# Shaping a nanobody against a plant proteinase inhibitor

A tryptophan, the bulkiest of the amino acids, sits on a strand of this proteinase inhibitor from a flowering plant. Around it lie valines, an isoleucine, a helix and loops carrying charged side chains.

Target sequence: MGDECQGKNSWPELVGFDGQTAAARIESENPNVNAIVVQEGFNVTTDYRCDRVWVWVSKAGKVTETPIIG

Starting nanobody: QVQLQESGGGLVQAGGSLTLSCAVSGLTSSRNAVGWFRQAPGKEREFVAAIITNPVDTYYTDSVKGRFTISRDNAKNTVFLQMNSLKPEDTAVYYCAAAEYSSGPYSLLARDMAYWGQGTQVTVSS

Structure prediction before any mutation:
Amino acid sequence: MGDECQGKNSWPELVGFDGQTAAARIESENPNVNAIVVQEGFNVTTDYRCDRVWVWVSKAGKVTETPIIG
Amino acid sequence: QVQLQESGGGLVQAGGSLTLSCAVSGLTSSRNAVGWFRQAPGKEREFVAAIITNPVDTYYTDSVKGRFTISRDNAKNTVFLQMNSLKPEDTAVYYCAAAEYSSGPYSLLARDMAYWGQGTQVTVSS
């Protein structure tokens, strides 16, 4: 089974938002994920998970790329 | 009252190893993060590594990946940072920090950490 993750899986509309605001919106729109705010320069795991969304932010705290399940 | 107590800092030669410990007491949420930040003189405090719960996962800054390992002993309420292949640029005060996320998203940003230790000096000589 190619296990597609449940619910909304991509949030291009949140680029430029405050990271905490974006993360809260993501968890509201898909209750199956944890959104985790991380800053440019972090290294994250390379595994794929349906219960996780990385929210990458600049040093100013603004979302720099589309949050996607992974 | 949440308290964080670092230990294990010191002077070490380049290429050497140190283990930092952070004794954590008073956290009430099973959904939390504990991490390490460092600050060299004249620089901003920077993220080094963190471990979160639920799900359990670990995070590292690029410059330490492959050299540093963060781990957690839940029975002892202690978080460890194993630092191998140390370089002079790793010289800094290392701070343990923690946050609880019982009703919100995880954040590994320094400004979102609620609790901080006093810091422990790590000095790497050439």

Numbering runs sequentially along each chain, without an antibody scheme. At the start, the binder's CDR3 loop lies along the target strand from Ile36 to Gln39, while CDR2 reaches that tryptophan, Trp54.

Every structure and binding change here is a computational prediction, not a measurement. Each step makes swaps in the working design, meaning the best binder so far, and they carry forward only if the variant ranks better.

## Step 1: Pro55Ile/Pro105Lys

Binder Pro55 grazes target Asn34 and Arg49, while Pro105 rests on the target helix at Ala23 and Ala24. The variant ranks worse. It has no reliable pose, so the cause is unclear, though losing prolines may loosen both loops.

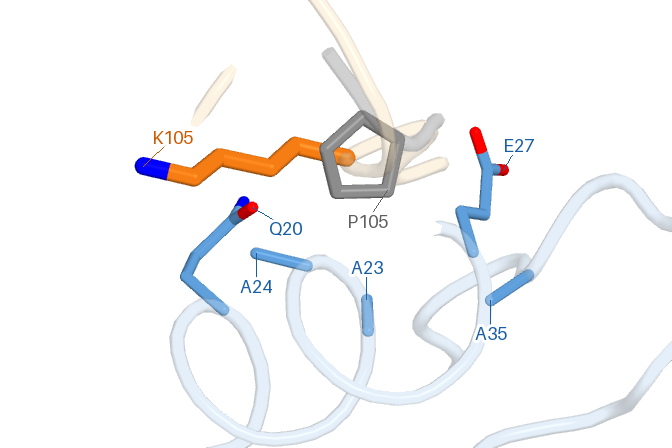
Pro105Lys near target Ala23 and Ala24, with the old side chain gray, the new one orange and target residues blue. Each close-up shows one of several predicted models, with close polar atoms joined by dashes; the description keeps to bonds found in a majority of the models.

## Step 2: Val56Pro/Tyr59Gly

Binder Val56 has no steady partner, and Tyr59 lies against target Ile36 and Trp54. The modelled interface improves, and both swaps stay.

Pro56 makes a backbone hydrogen bond to target Arg49, and Gly59 brushes Asn43. Binder Ile52, Pro55 and Asp57 now pack on target Ile36, Asn34 and Trp54, respectively. Removing the tyrosine may let CDR2 settle closer.

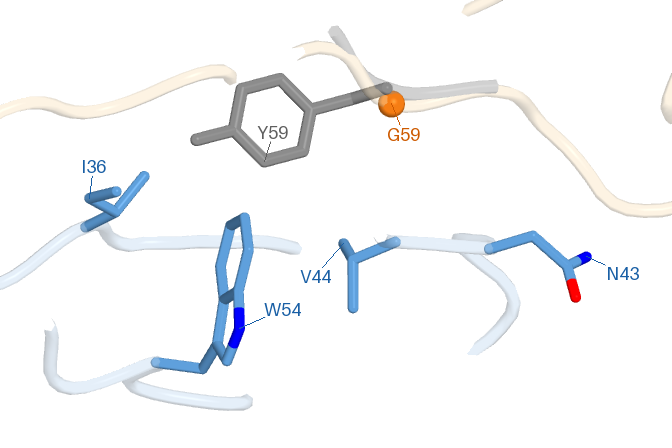
Tyr59Gly with target Ile36, Asn43 and Trp54.

## Step 3: Ile52Ser/Pro105Met

Binder Ile52 covers target Ile36, and Pro105 meets Ala23, Ala24 and Ala35. The pair is predicted to be severely damaging, and no convincing pose emerges. Serine would offer Ile36 little hydrophobic cover, but either swap could be responsible.

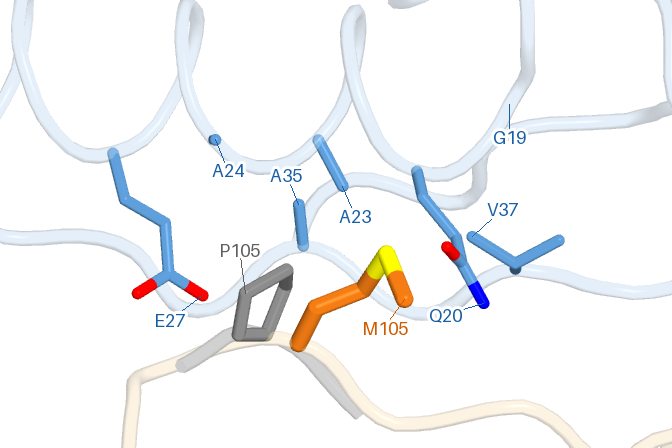
Pro105Met with target Ala23, Ala24 and Ala35.

## Step 4: Asp57Thr/Pro105Ile/Leu108Tyr

Binder Asp57 forms salt bridges with target Arg49 and Arg52, Pro105 sits on the alanines, and Leu108 contacts Ile36, Val38 and Phe42. Predicted binding falls sharply. With no trustworthy pose, lost charge pairing and crowding are both possible explanations.

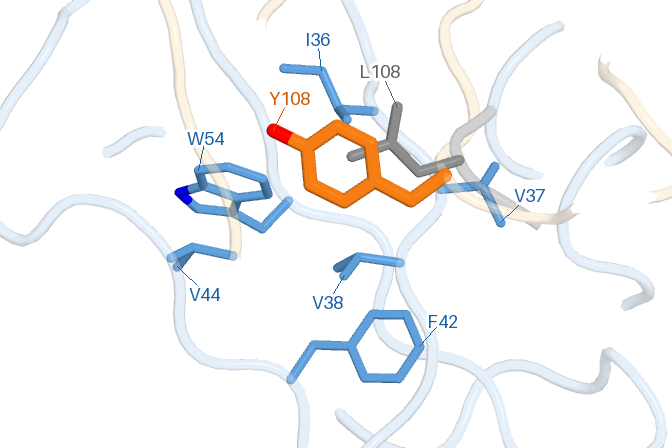
Leu108Tyr among target Ile36, Val38 and Phe42.

## Step 5: Pro56Val

This reversal removes the binder proline whose backbone bonds to target Arg49. It is predicted to be tolerated, ranking about the same, so Pro56 stays.

Valine only skims Arg49, and binder Pro55 and Leu108 lose their packing on target Asn34 and Ile36. Since the proline is dispensable, Tyr59Gly probably supplied the gain in step 2.

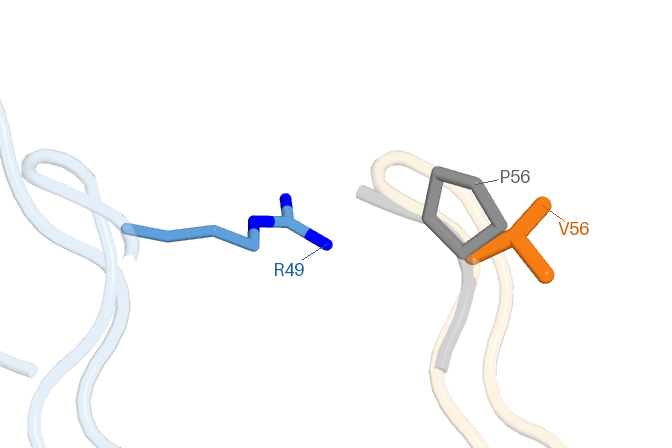
Pro56Val beside target Arg49.

## Step 6: Pro56Phe/Leu109His

Binder Pro56 bonds to target Arg49, while Leu109 nestles against Val37, Val38, Gln39 and Val57. The variant ranks far worse and cannot be placed with confidence. Polar histidine may suit that valine-rich patch poorly, although the phenylalanine could also contribute.

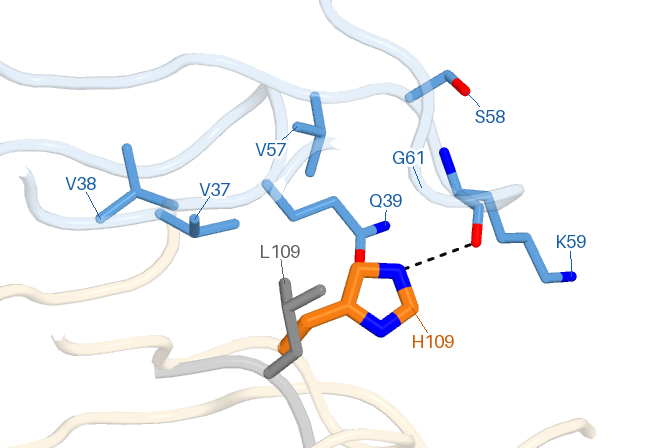
Leu109His with target Val37, Val38, Gln39 and Val57.

## Step 7: Asp112Gln

Binder Asp112 hydrogen-bonds to Gln20 on the target helix. The swap is predicted to diminish binding. Glutamine packs against Gln20 without that bond, suggesting that the shorter, charged aspartate is the better partner here.

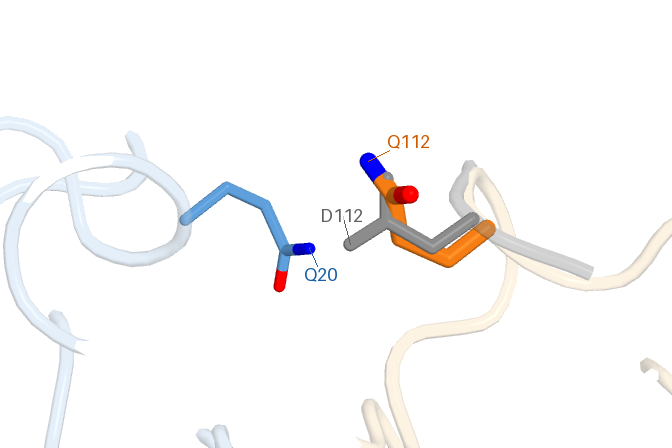
Asp112Gln beside target Gln20.

## Step 8: Leu108Met

Binder Leu108 touches target Ile36, Val38 and Phe42, and pairs backbone to backbone with Val37. Methionine is predicted to stabilize the complex and joins the working design.

It keeps the Val37 bond and Val38 contact, trading Ile36 and Phe42 for Trp54, which its flexible, unbranched chain probably reaches more easily. Binder Thr58 also gains a backbone bond with target Thr45, although binder Asp57 now lies near the like-charged target Asp47.

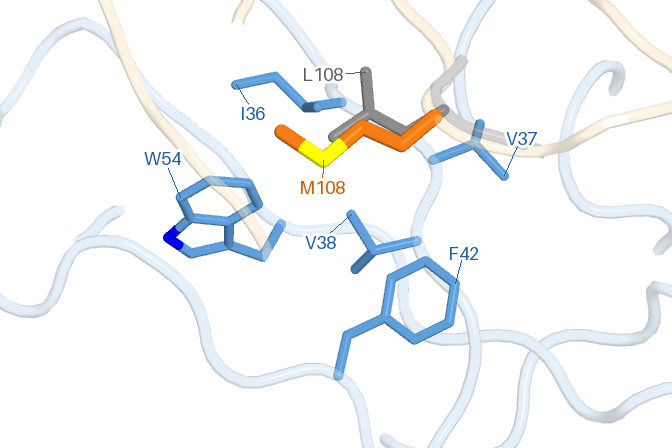
Leu108Met with target Val38, Phe42 and Trp54.

## Step 9: Pro105Tyr/Tyr106His/Arg111Thr

Binder Pro105 contacts target Ala23 and Ala35, Tyr106 lies on Asn34 and Ile36, and Arg111 forms a salt bridge with Asp18. The modelled interface deteriorates badly.

Tyr105 adds a hydrogen bond to target Gln20, and His106 preserves backbone bonds with Ala35 and Val37. However, Thr111 has no steady partner, and binder Thr58 loses its bond with target Thr45. These losses may outweigh the additions.

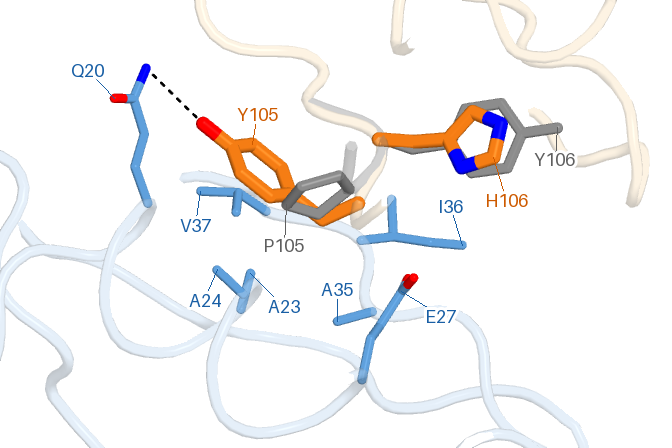
Pro105Tyr and Tyr106His with target Gln20, Ala23, Ala35 and Ile36.

## Step 10: Asn54Arg/Glu100Asp/Gly104Arg

Binder Asn54 and Gly104 barely reach target Asn34 and Glu27, respectively, and Glu100 has no stable contact. The trio is predicted to be advantageous and is kept.

Arg54 makes a backbone hydrogen bond to target Asn34, Arg104 grazes Gln20, and Asp100 remains unengaged. Binder Pro105 trades target Ala35 for Glu27, and Asp112 loses its Gln20 bond. These mixed changes do not explain the gain.

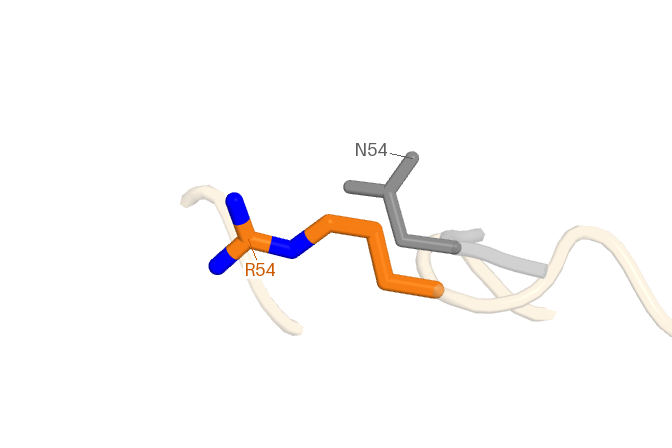
Asn54Arg, with no target residue near enough to draw.

## Step 11: Ser107Asp

Binder Ser107 lightly touches target Gln20 and Val37. This single swap is predicted to destabilize the complex severely, leaving no dependable pose. Its neighbors both pair with the backbone of target Val37, so aspartate may force a charge into a tight, poorly hydrated space.

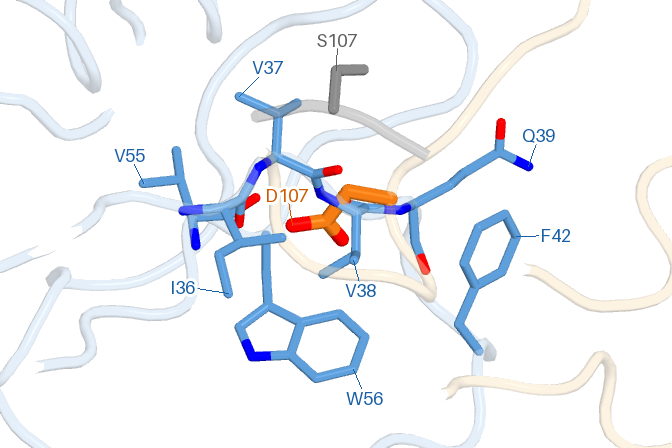
Ser107Asp laid onto the earlier design's pose, with target Ile36, Val37 and Val38.

## Step 12: Pro105Leu

Binder Pro105 now rests against target Ala23, Ala24 and Glu27. With leucine, the design ranks far worse.

Leucine still meets both alanines and makes a backbone bond to target Gln20, but binder Arg54, Lys65 and Tyr106 lose hydrogen bonds to target Asn34, Asn43 and Ala35. Proline's compact, rigid ring probably positions the loop, consistent with every earlier replacement here.

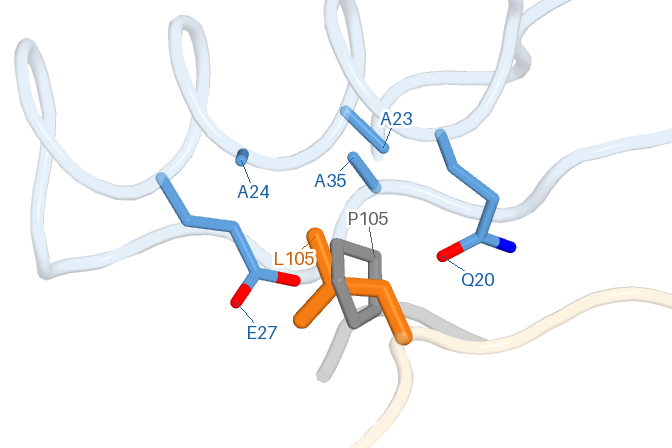
Pro105Leu against target Ala23, Ala24 and Glu27.

## Step 13: Tyr101Phe/Tyr106Val

Binder Tyr101 has no steady contact, while Tyr106 packs on target Asn34 and Ile36 and bonds to the Ala35 and Val37 backbone. The swaps are predicted to boost binding, and both carry forward.

Phe101 stays unengaged, and Val106 retains only Ile36 and the Val37 bond. Binder Pro55 gains target Ile36 and Met108 gains Phe42, though Arg54 loses its Asn34 bond. Valine favors strand conformations and may fit more snugly, but its effect is not isolated.

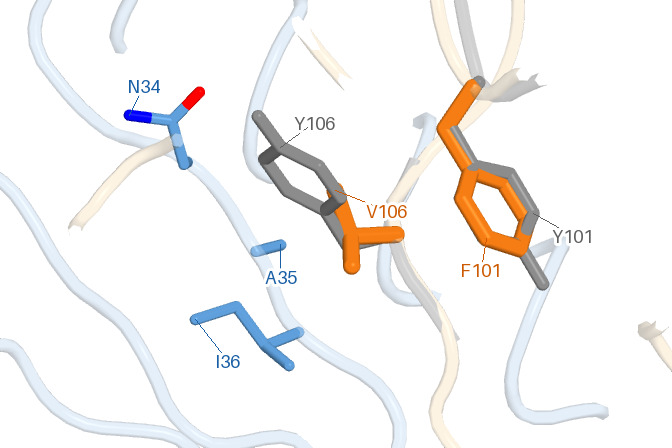
Tyr106Val and Tyr101Phe with target Asn34, Ala35 and Ile36.

## Step 14: Pro56Lys/Thr58Pro

Binder Pro56 just reaches target Arg49, and Thr58 skirts Asn43, Val44 and Thr45. The modelled interface deteriorates.

Lys56 finds no steady partner, while Pro58 packs on target Thr45. Binder Asp57 loses its hydrogen bond to Thr45, and Met108 slips off target Trp54. Proline's restricted backbone may distort this stretch of CDR2.

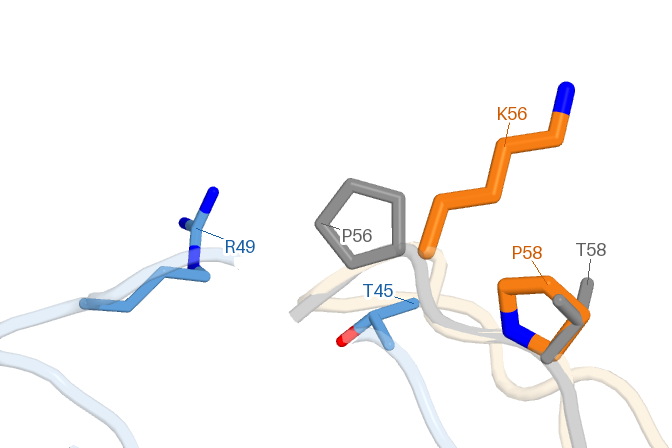
Thr58Pro and Pro56Lys with target Thr45 and Arg49.

## Step 15: Arg31Lys/Pro55Arg/Met108Ile

Binder Arg31 bonds with target Glu27 and Asn34, Pro55 contacts Asn34, Ile36, Arg49 and Arg52, and Met108 touches Val38, Phe42 and Trp54. The combination is predicted to be damaging.

Lys31 keeps only the Glu27 salt bridge. Arg55 pairs with target Asp51 but crowds the positive Arg49, and Ile108 misses Trp54. Any of these could contribute.

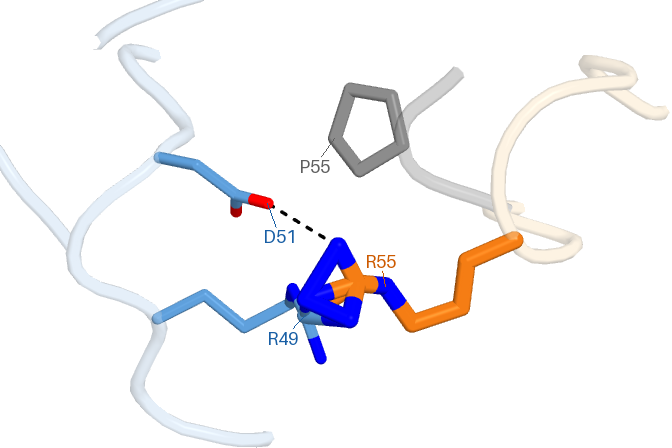
Pro55Arg with target Arg49 and Asp51, the old binder laid onto the new pose.

## Step 16: Asp57Phe/Met108Phe

Binder Asp57 bonds with target Thr45 and Arg52, and both it and Met108 touch Trp54. Predicted binding drops steeply.

Phe57 packs on target Ile36, Arg52 and Trp54 but cannot make aspartate's polar bonds, and Phe108 loses Trp54. Added hydrophobic bulk seems a poor substitute for those specific contacts.

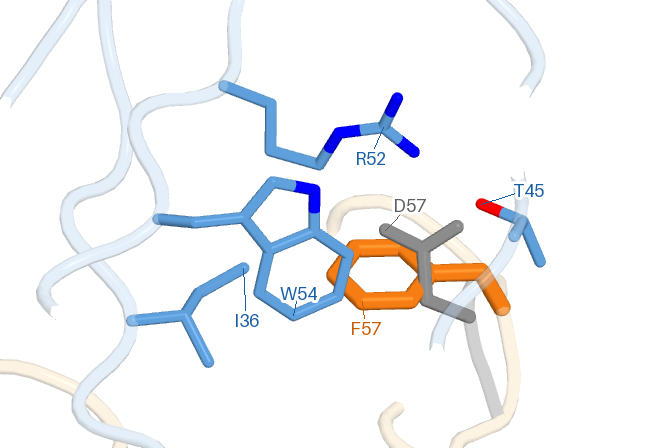
Asp57Phe with target Ile36, Thr45, Arg52 and Trp54.

## Step 17: Pro56Gly/Pro105Leu/Ser107Thr

Binder Pro56 grazes target Arg49, Pro105 lies on the helix, and Ser107 brushes Gln20 and Val37. The result ranks far worse, with its placement uncertain. Pro105Leu was very costly alone and may be enough to explain this.

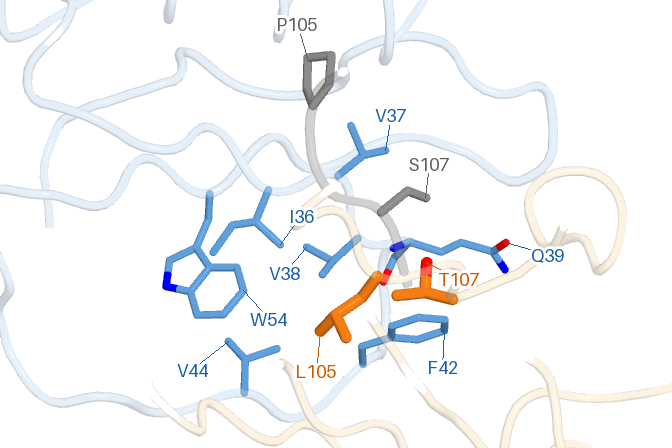
Pro105Leu and Ser107Thr laid onto the earlier design's pose, with target Ile36, Val37 and Val38.

## Step 18: Arg31His/Gly59Glu

Binder Arg31 engages target Glu27 and Asn34, and Gly59 sits lightly against Asn43 and Val44. The pair is predicted to destabilize the complex greatly, and no credible pose appears. Histidine would likely weaken the salt bridge, while glutamate refills the space cleared in step 2.

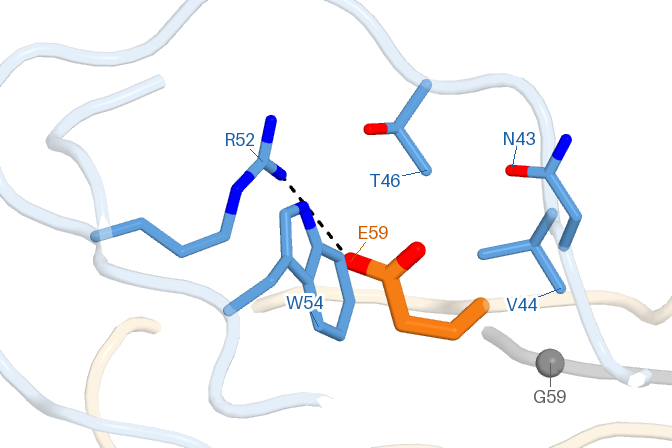
Gly59Glu with target Asn43, Val44 and Trp54.

## Step 19: Ile52Ala/Met108Val/Leu109Lys

Binder Ile52 covers target Ile36, Met108 spans Val38, Phe42 and Trp54, and Leu109 fills the patch around Val57. The variant ranks far worse and its pose is unresolved. Shrinking two hydrophobic side chains and charging another plausibly undermines the interface core.

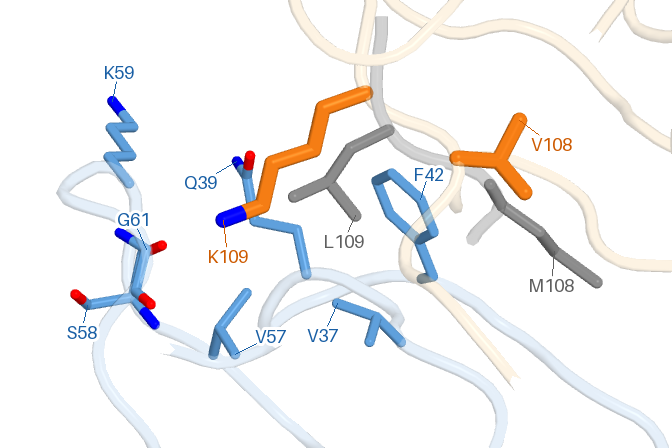
Met108Val and Leu109Lys laid onto the earlier design's pose, with target Val37, Phe42 and Val57.

## What this target wants

The best design comes from step 13. It ranks far better than the start and has a confidently predicted interface. It carries Asn54Arg/Val56Pro/Tyr59Gly/Glu100Asp/Tyr101Phe/Gly104Arg/Tyr106Val/Leu108Met.

Final nanobody: QVQLQESGGGLVQAGGSLTLSCAVSGLTSSRNAVGWFRQAPGKEREFVAAIITRPPDTGYTDSVKGRFTISRDNAKNTVFLQMNSLKPEDTAVYYCAAADFSSRPVSMLARDMAYWGQGTQVTVSS

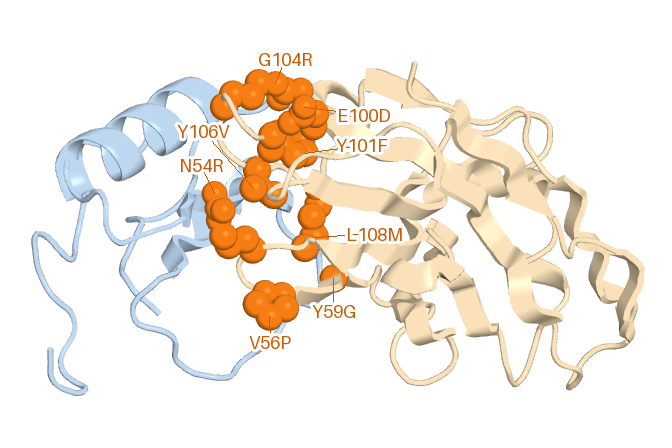
The final complex, with the target pale blue, the binder pale orange and changed side chains as orange spheres.

The predictions favor a CDR3 that pairs with the backbone of target Val37 and offers well-fitted hydrophobic side chains. Binder Val106 and CDR2's Ile52 cover target Ile36, flexible Met108 reaches Phe42 and Trp54, and Leu109 meets the valines. The models also prefer proline at binder position 105 against the helix, small neutral serine at 107 and glycine at 59.

Around that core, they favor matched polar partners: binder Arg31 with target Glu27, and binder Asp57 with target Arg52 and Thr45.

The clearest things to avoid, judging by single swaps, are a negative charge at binder position 107 and a bulkier residue at 105. Combined swaps also argue, less directly, against polar residues at 52 or 109, aromatic or beta-branched ones at 108, and removing the charge at 57.